Interviewer: The target is the Activator of Hsp90 ATPase homologue 1/2-like C-terminal domain-containing protein from Rhodobacterales.

Its sequence is: MTTDHDITGDTLTLRRTYASAKEDVFNAWIDASKTTHWWGCKDTSKVVSTIDARVGGTYHHLMSIDGVGDHLIDGTIQTFDPPNRLTYTMSGMPGQSPMRVDVRFKEVDGGTEVTLTHAPLPEAFNQMVLAGWTASFERLARFFDGELRVA

The starting minibinder is: EIREILKDFRKDYRRALKELGMPDNEEIDKKMDKVAEKDNPELAKMLRELLKTIRKFFKVVRKMPDRERARREMRRILIVLFLVLNFVEDKDNN

Predicted structure:
């Protein structure tokens, strides 16, 4: 399985199928004990998550970056429809509007298809955001592979 | 070309830190020195655009009347700057 992507205008779309049940794939986004294993980028050595999984709930991912410090990603859950759909905001940099992430989970032959959209992409940062999500999607696949083998 | 891009950017970086009473960041300085060693026109173009966006962040922070908030926001920008430098370094195909 591989990650497909599209960037049109200021919108990034990623799609990937995971060989896991839809509930398990959905829970990987909202269970802090799971996000610590896959959220982040190449430079992330540790993730501490706090997630209030409900409409209007806030979330925080504190990602430790070797040699620098901590990088905070936070926001508010807008749509909470387990196990089908999750939408949430992500705070922007100074002078930037908040970004929005929409994650849809669809049962397909062979597992669960995840479709993620992220908009608006910050100017010039399209490739960095794409690389970050792509790495996280790969990490999530490895997380599920590790779970299957252990169980 | 990358060396000159970073030399010009460092002037803006140091000015922004000085205005906020913040010291230079040793890890960011080391990373800028390392990226400055690269010789790749595609990376130079990418870096120029990314740093242009970071300069826009500096402009917003410079206008904040609450200086403690401005310093907090500047710390966020410095982390993003480090990630930018890492991203550019990792993309080098030479």
């Amino acid at each position: 399985m591989t990650t497909d992507h599209d960037i049109t205008g200021d919108t990034l779309t990623l799609r990937r199928t995971y060989a896991s049940a839809k509930e398990d794939v959905f829970n990987a986004w909202i269970d802090a004990s799971k996000t610590t294993h896959w959220w982040g980028c190449k430079d992330t050595s540790k993730v501490v998550s706090t997630i209030d999984a409900r409409v209007g709930g806030t979330y925080h991912h504190l990602m430790s970056i070797d040699g620098v410090g901590d990088h905070l990603i936070d926001g508010t859950i807008q749509t909470f429809d387990p196990p089908n759909r999750l939408t949430y905001t992500m705070s922007g940099m100074p002078g930037q509007s908040p970004m929005r992430v929409d994650v849809r989970f669809k049962e397909v032959d062979g597992g669960t298809e995840v479709t993620l959209t992220h908009a608006p992409l910050p100017e010039a940062f399209n490739q960095m955001v794409l690389a970050g999500w792509t790495a996280s999607f790969e990490r999530l696949a490895r997380f599920f592979d590790g779970e299957l083998r252990v169980a | 070309e990358i060396r000159e891009i970073l030399k010009d950017f460092r002037k803006d970086y140091r000015r922004a830190l000085k205005e906020l009473g913040m010291p230079d960041n040793e890890e960011i300085d080391k990373k800028m020195d390392k990226v400055a060693e690269k010789d790749n026109p595609e990376l130079a173009k990418m870096l120029r655009e990314l740093l242009k966006t970071i300069r826009k962040f500096f402009k917003v922070v410079r206008k904040m009347p609450d200086r403690e908030r401005a310093r907090r926001e500047m710390r966020r920008i410095l982390i993003v700057l480090f990630l930018v430098l890492n991203f550019v370094e990792d993309k080098d195909n030479n």

Designer: Every structure and outcome here is computed, so each effect reflects a comparison of predictions rather than a measurement.

Interviewer: In the binder's helix 4, V80 rests against target M93 and F125. If we make V80L, do we lose affinity?

Designer: No, predicted affinity is kept. Leucine touches the same residues, so its extra bulk seems to fit without adding anything. The starting design remains the baseline, the best so far.

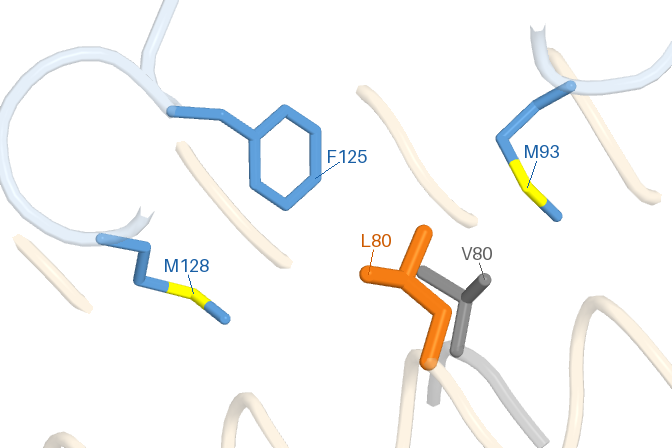
V80L beside target M93, F125 and M128, with the old side chain gray, the new one orange and target residues blue. Throughout, dashed lines are the polar contacts of just the one model drawn; some don't hold up in repeat predictions, and the text doesn't count them.

Interviewer: I77, also in helix 4, contacts target M93 and P94. Does I77E leave binding better or worse than the baseline?

Designer: Worse, in the prediction. Glutamate still reaches both, but binder R76 loses target G92 and M93, and binder V60 loses target G95. A charge probably sits poorly against this nonpolar stretch of loop.

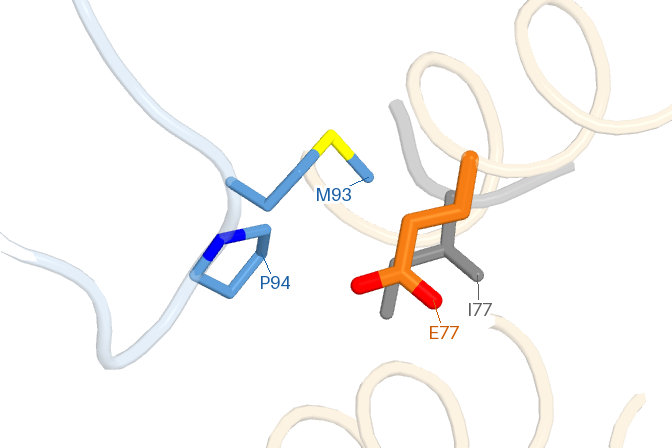
I77E with target M93 and P94.

Interviewer: V60 in helix 3 meets target P94 and G95. What does V60A do to affinity?

Designer: Nothing meaningful; modelled affinity holds steady. Alanine keeps P94 and gives up G95, a contact that appears dispensable.

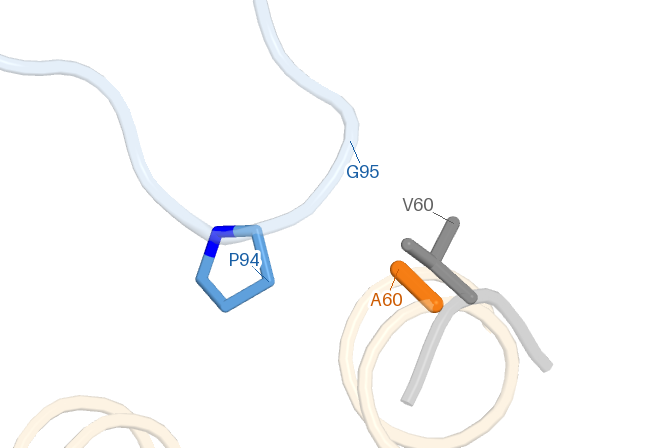
V60A with target P94 and G95.

Interviewer: V84 in helix 4 lies against target F125 and M128. Does V84L cost affinity?

Designer: No, it is predicted to hold. Leucine touches only M128, but remains hydrophobic, which may be enough here.

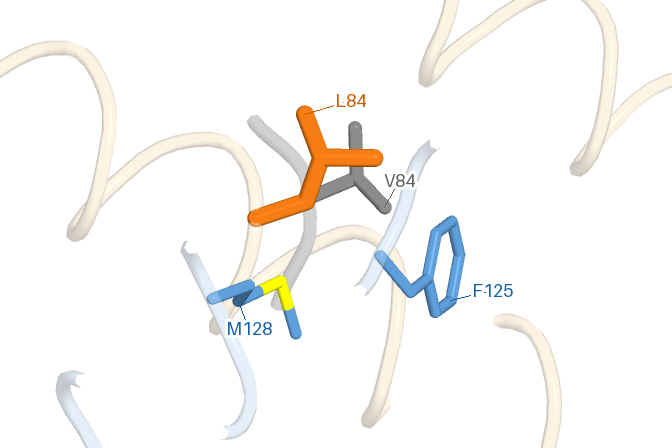
V84L with target F125 and M128.

Interviewer: Further along, N86 hydrogen-bonds to target D43. Is binding better or worse with N86Q?

Designer: Neither; computed binding looks about equal. The longer glutamine loses that bond and leans on target K42 and D43, so the bond seems replaceable.

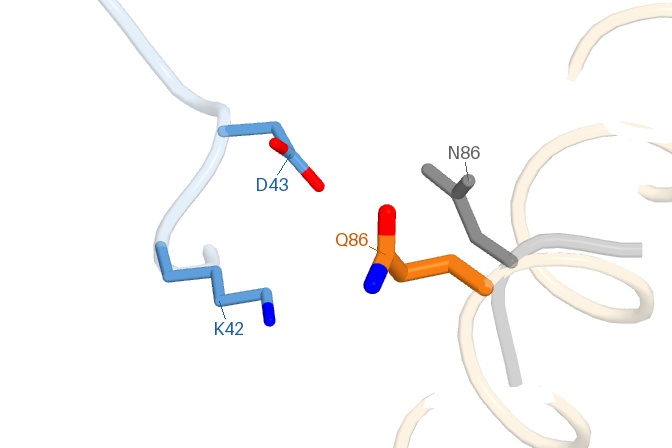
N86Q with target K42 and D43.

Interviewer: F57 in helix 3 touches target M93, Q96 and F125. What does F57Q do?

Designer: Predicted affinity hardly moves. Glutamine contacts M93 and P94 and hydrogen-bonds to the P94 backbone, while binder V60 and V61 lose their hold on that loop. The new bond may offset the lost packing.

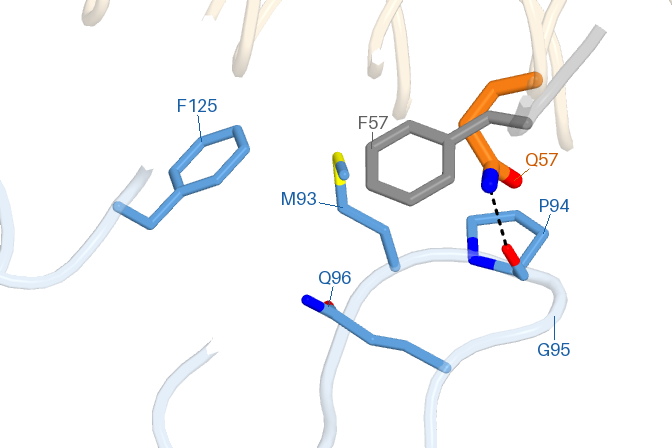
F57Q with target M93, P94, G95, Q96 and F125.

Interviewer: F87 in helix 4 lies on the target helix bearing Q127, M128 and A131. If we make F87I, do we lose affinity?

Designer: Yes, predicted affinity falls. Isoleucine reaches only M128, and new contacts from binder I54, I79 and V80 don't compensate. The broad ring probably covers surface that a smaller, branched side chain cannot.

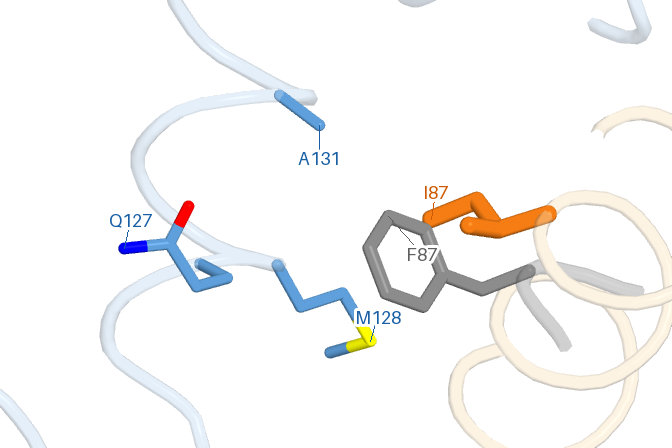
F87I with target Q127, M128 and A131.

Interviewer: I79 in helix 4 sits against target D70 and H71. Tell me whether I79S binds better or worse.

Designer: Neither, by the prediction. Serine keeps H71 and hydrogen-bonds to the D70 backbone. Along this strand, a polar bond can apparently stand in for nonpolar bulk.

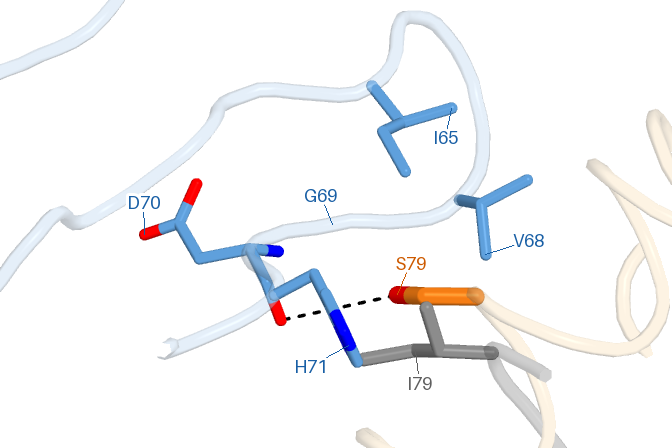
I79S with target I65, V68, G69, D70 and H71.

Interviewer: Back to I77, against target M93 and P94. What does I77K do to affinity?

Designer: It lowers modelled affinity. Lysine only grazes P94, binder F57 and V60 lose loop contacts, and binder K31 ends up near the like-charged target K42. With either charge faring worse, position 77 seems to need a nonpolar side chain.

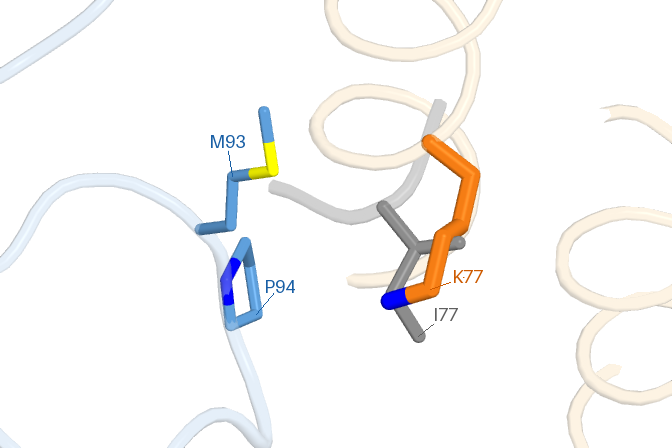
I77K with target M93 and P94.

Interviewer: F82 in helix 4 covers target I65 and V68. Do we lose affinity with F82W?

Designer: No, predicted affinity is kept. Tryptophan holds both and adds packing and a hydrogen bond with target D43, while binder I79 gains target I65. Added contacts need not bring a gain.

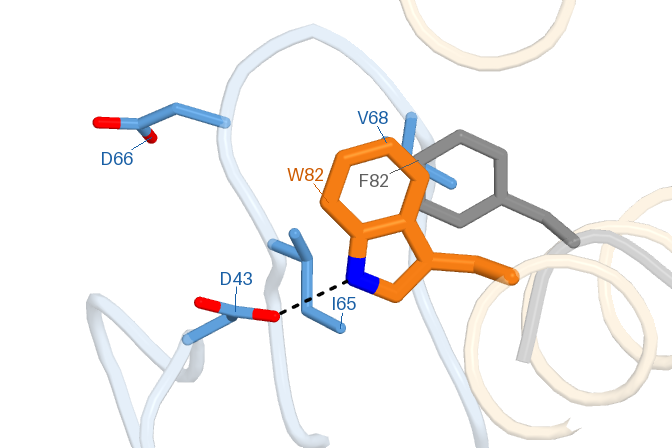
F82W with target D43, I65, D66 and V68.

Interviewer: R76 in helix 4 hydrogen-bonds to the backbone of target G92 and touches M93. Is R76F better or worse than the baseline?

Designer: Worse, as computed. Phenylalanine contacts target H71 and M93, and binder I79 gains target I65, but the ring cannot donate a hydrogen bond. Losing that anchor to G92 is the likely cost.

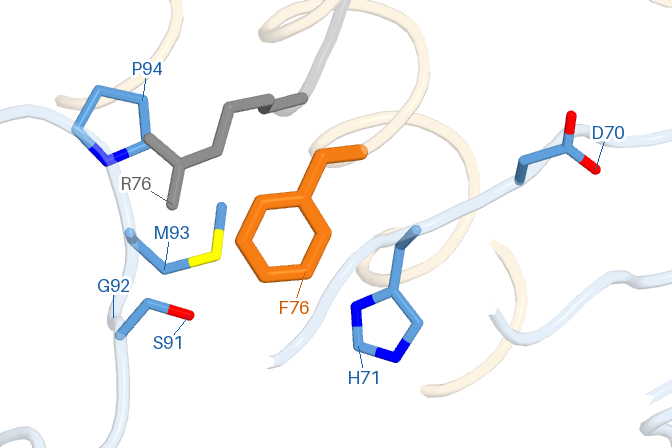
R76F with target D70, H71, S91, G92, M93 and P94.

Interviewer: Return to F87, on target Q127, M128 and A131. What does F87N do?

Designer: It lowers predicted affinity. Asparagine merely brushes M128, and binder I79 picking up target I65 doesn't rescue it. Both smaller replacements, nonpolar and polar, give up Q127 and A131, suggesting that the ring's reach matters.

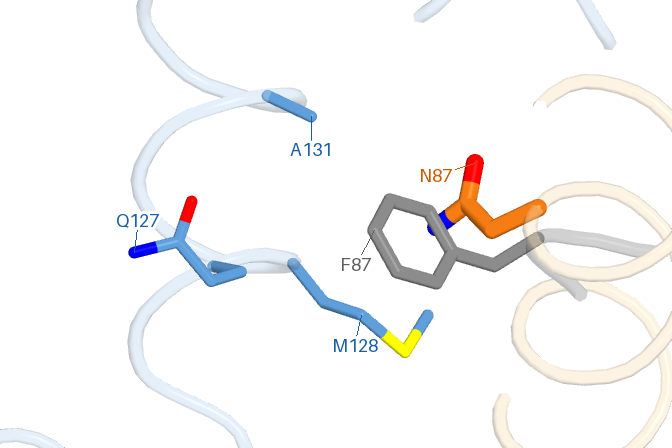
F87N with target Q127, M128 and A131.

Interviewer: T53 in helix 3 touches target F125. If we make T53E, do we lose affinity?

Designer: No, we gain it in the prediction, and T53E joins the baseline. Glutamate also touches just F125, with no new hydrogen bond or salt bridge, so the contacts don't explain the gain. It may help that glutamate suits a helix better than threonine does.

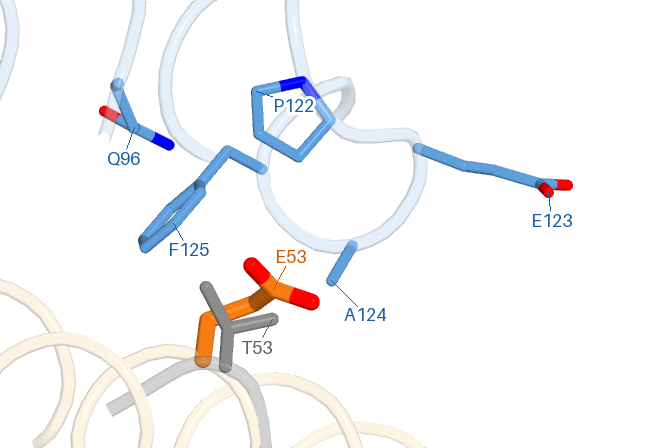
T53E with target Q96, P122, E123, A124 and F125.

Interviewer: With E53 now against target F125, does E53D leave binding better or worse?

Designer: Worse, as modelled, so E53 stays. Aspartate still meets F125, and binder L50 and V84 even gain contacts with target M128 and F125, respectively. Negative charge alone seems insufficient. Glutamate's length or helix preference could account for it beating both aspartate and threonine.

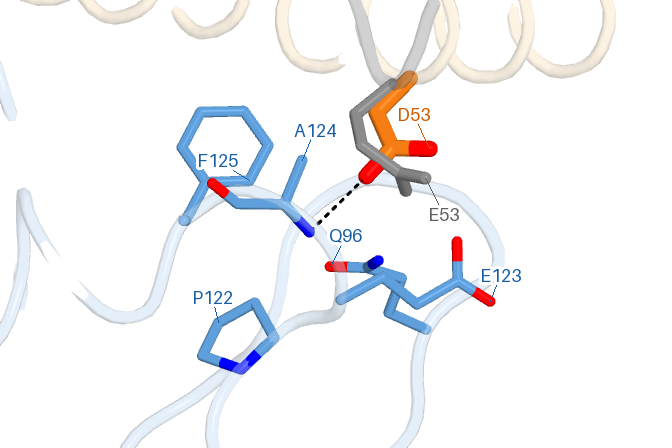
E53D with target Q96, P122, E123, A124 and F125.

Interviewer: L50 in helix 3 rests on target A124 and F125. What does L50M do to affinity?

Designer: Nothing meaningful is predicted. Methionine trades A124 for M128, binder M46 gains target Q127, and binder V80 loses F125. This looks like an even exchange of packing.

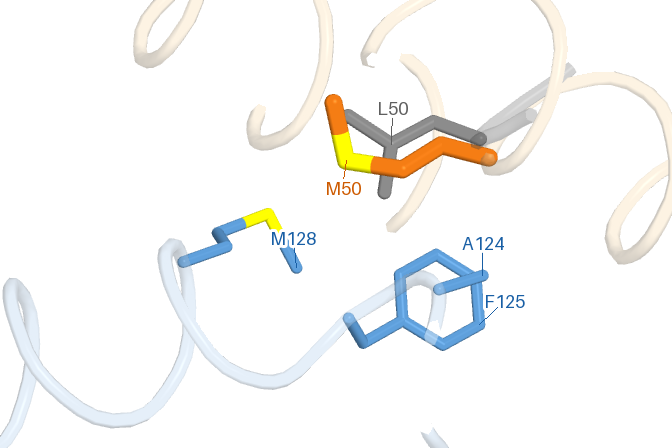
L50M with target A124, F125 and M128.

Interviewer: V80 touches target M93 and F125 in this baseline too. With E53 present, does V80L cost affinity?

Designer: No, computed affinity is again kept. Leucine has the same partners, so either aliphatic side chain seems to serve. The baseline retains valine.

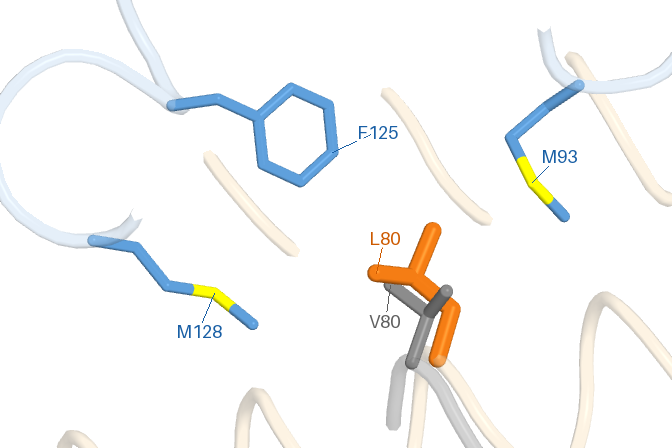
V80L on the E53 baseline, with target M93, F125 and M128.

Interviewer: F57 still meets target M93, Q96 and F125. Tell me whether F57Y binds better or worse.

Designer: Better, by the prediction, and F57Y enters the baseline. Tyrosine keeps those partners and hydrogen-bonds to Q96. Elsewhere, binder L83 takes over from F82 in touching target D43, and binder V84 gains target F125. Glutamine at 57 got a bond at the expense of packing, whereas tyrosine has both, which probably explains the gain.

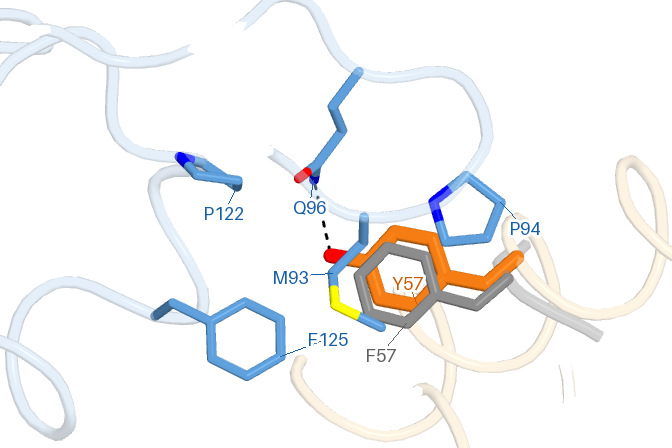
F57Y with target M93, P94, Q96, P122 and F125.

Interviewer: I79 now lies along target G69, D70 and H71. What does I79V do?

Designer: It lowers predicted affinity, so isoleucine stays. Valine touches the same residues, though binder D90 loses its packing against target K42. The local contacts don't explain the drop. Perhaps valine sheds bulk without the compensating bond that serine made on the earlier baseline.

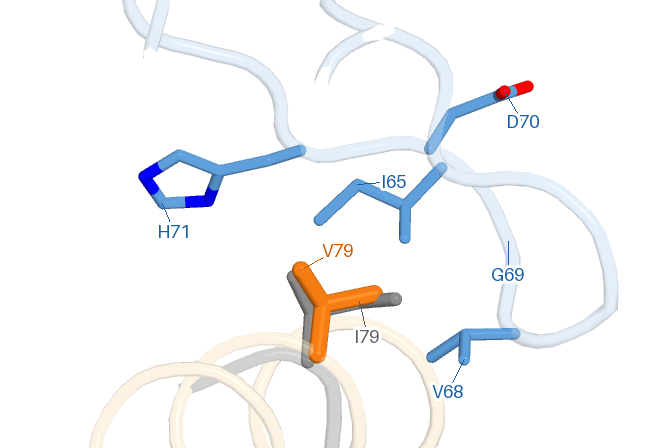
I79V with target I65, V68, G69, D70 and H71.

Interviewer: Which design is best overall?

Designer: T53E/F57Y, which has a confidently modelled interface and is predicted to bind better than the start.

Its sequence is: EIREILKDFRKDYRRALKELGMPDNEEIDKKMDKVAEKDNPELAKMLRELLKEIRKYFKVVRKMPDRERARREMRRILIVLFLVLNFVEDKDNN

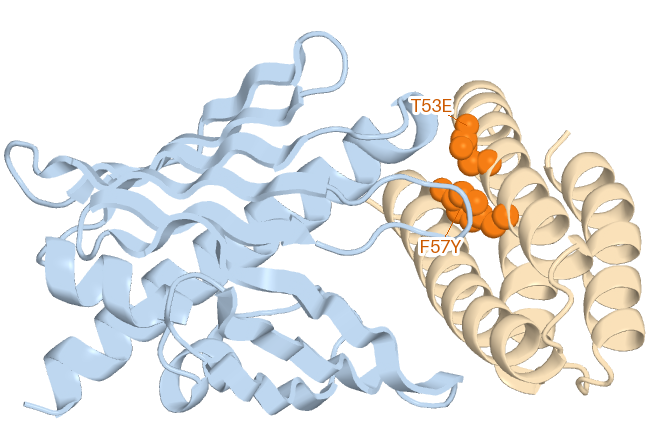
The final complex, with the target pale blue, the binder pale orange and the side chains changed by T53E/F57Y as orange spheres.

Interviewer: What does this target want from a binder?

Designer: The predictions favor helices 3 and 4 gripping the target's G92 to Q96 loop and the helix around F125 and M128. On the loop, they favor nonpolar I77 against M93 and P94, R76 bonding to the G92 backbone, and Y57 combining ring packing with a hydrogen bond to Q96. On the target helix, they favor a broad aromatic at binder position 87 and glutamate at 53.

Binder positions 50, 80 and 84 accept the other nonpolar side chains tried, 60 accepts alanine, 82 tryptophan and 86 glutamine, all without predicted gain. Beside the target strand, position 79 does best with isoleucine, or, in the starting design, equally well with a hydrogen-bonding serine.

The predictions argue against charge at 77, smaller side chains at 87, phenylalanine at 76, aspartate at 53 and valine at 79.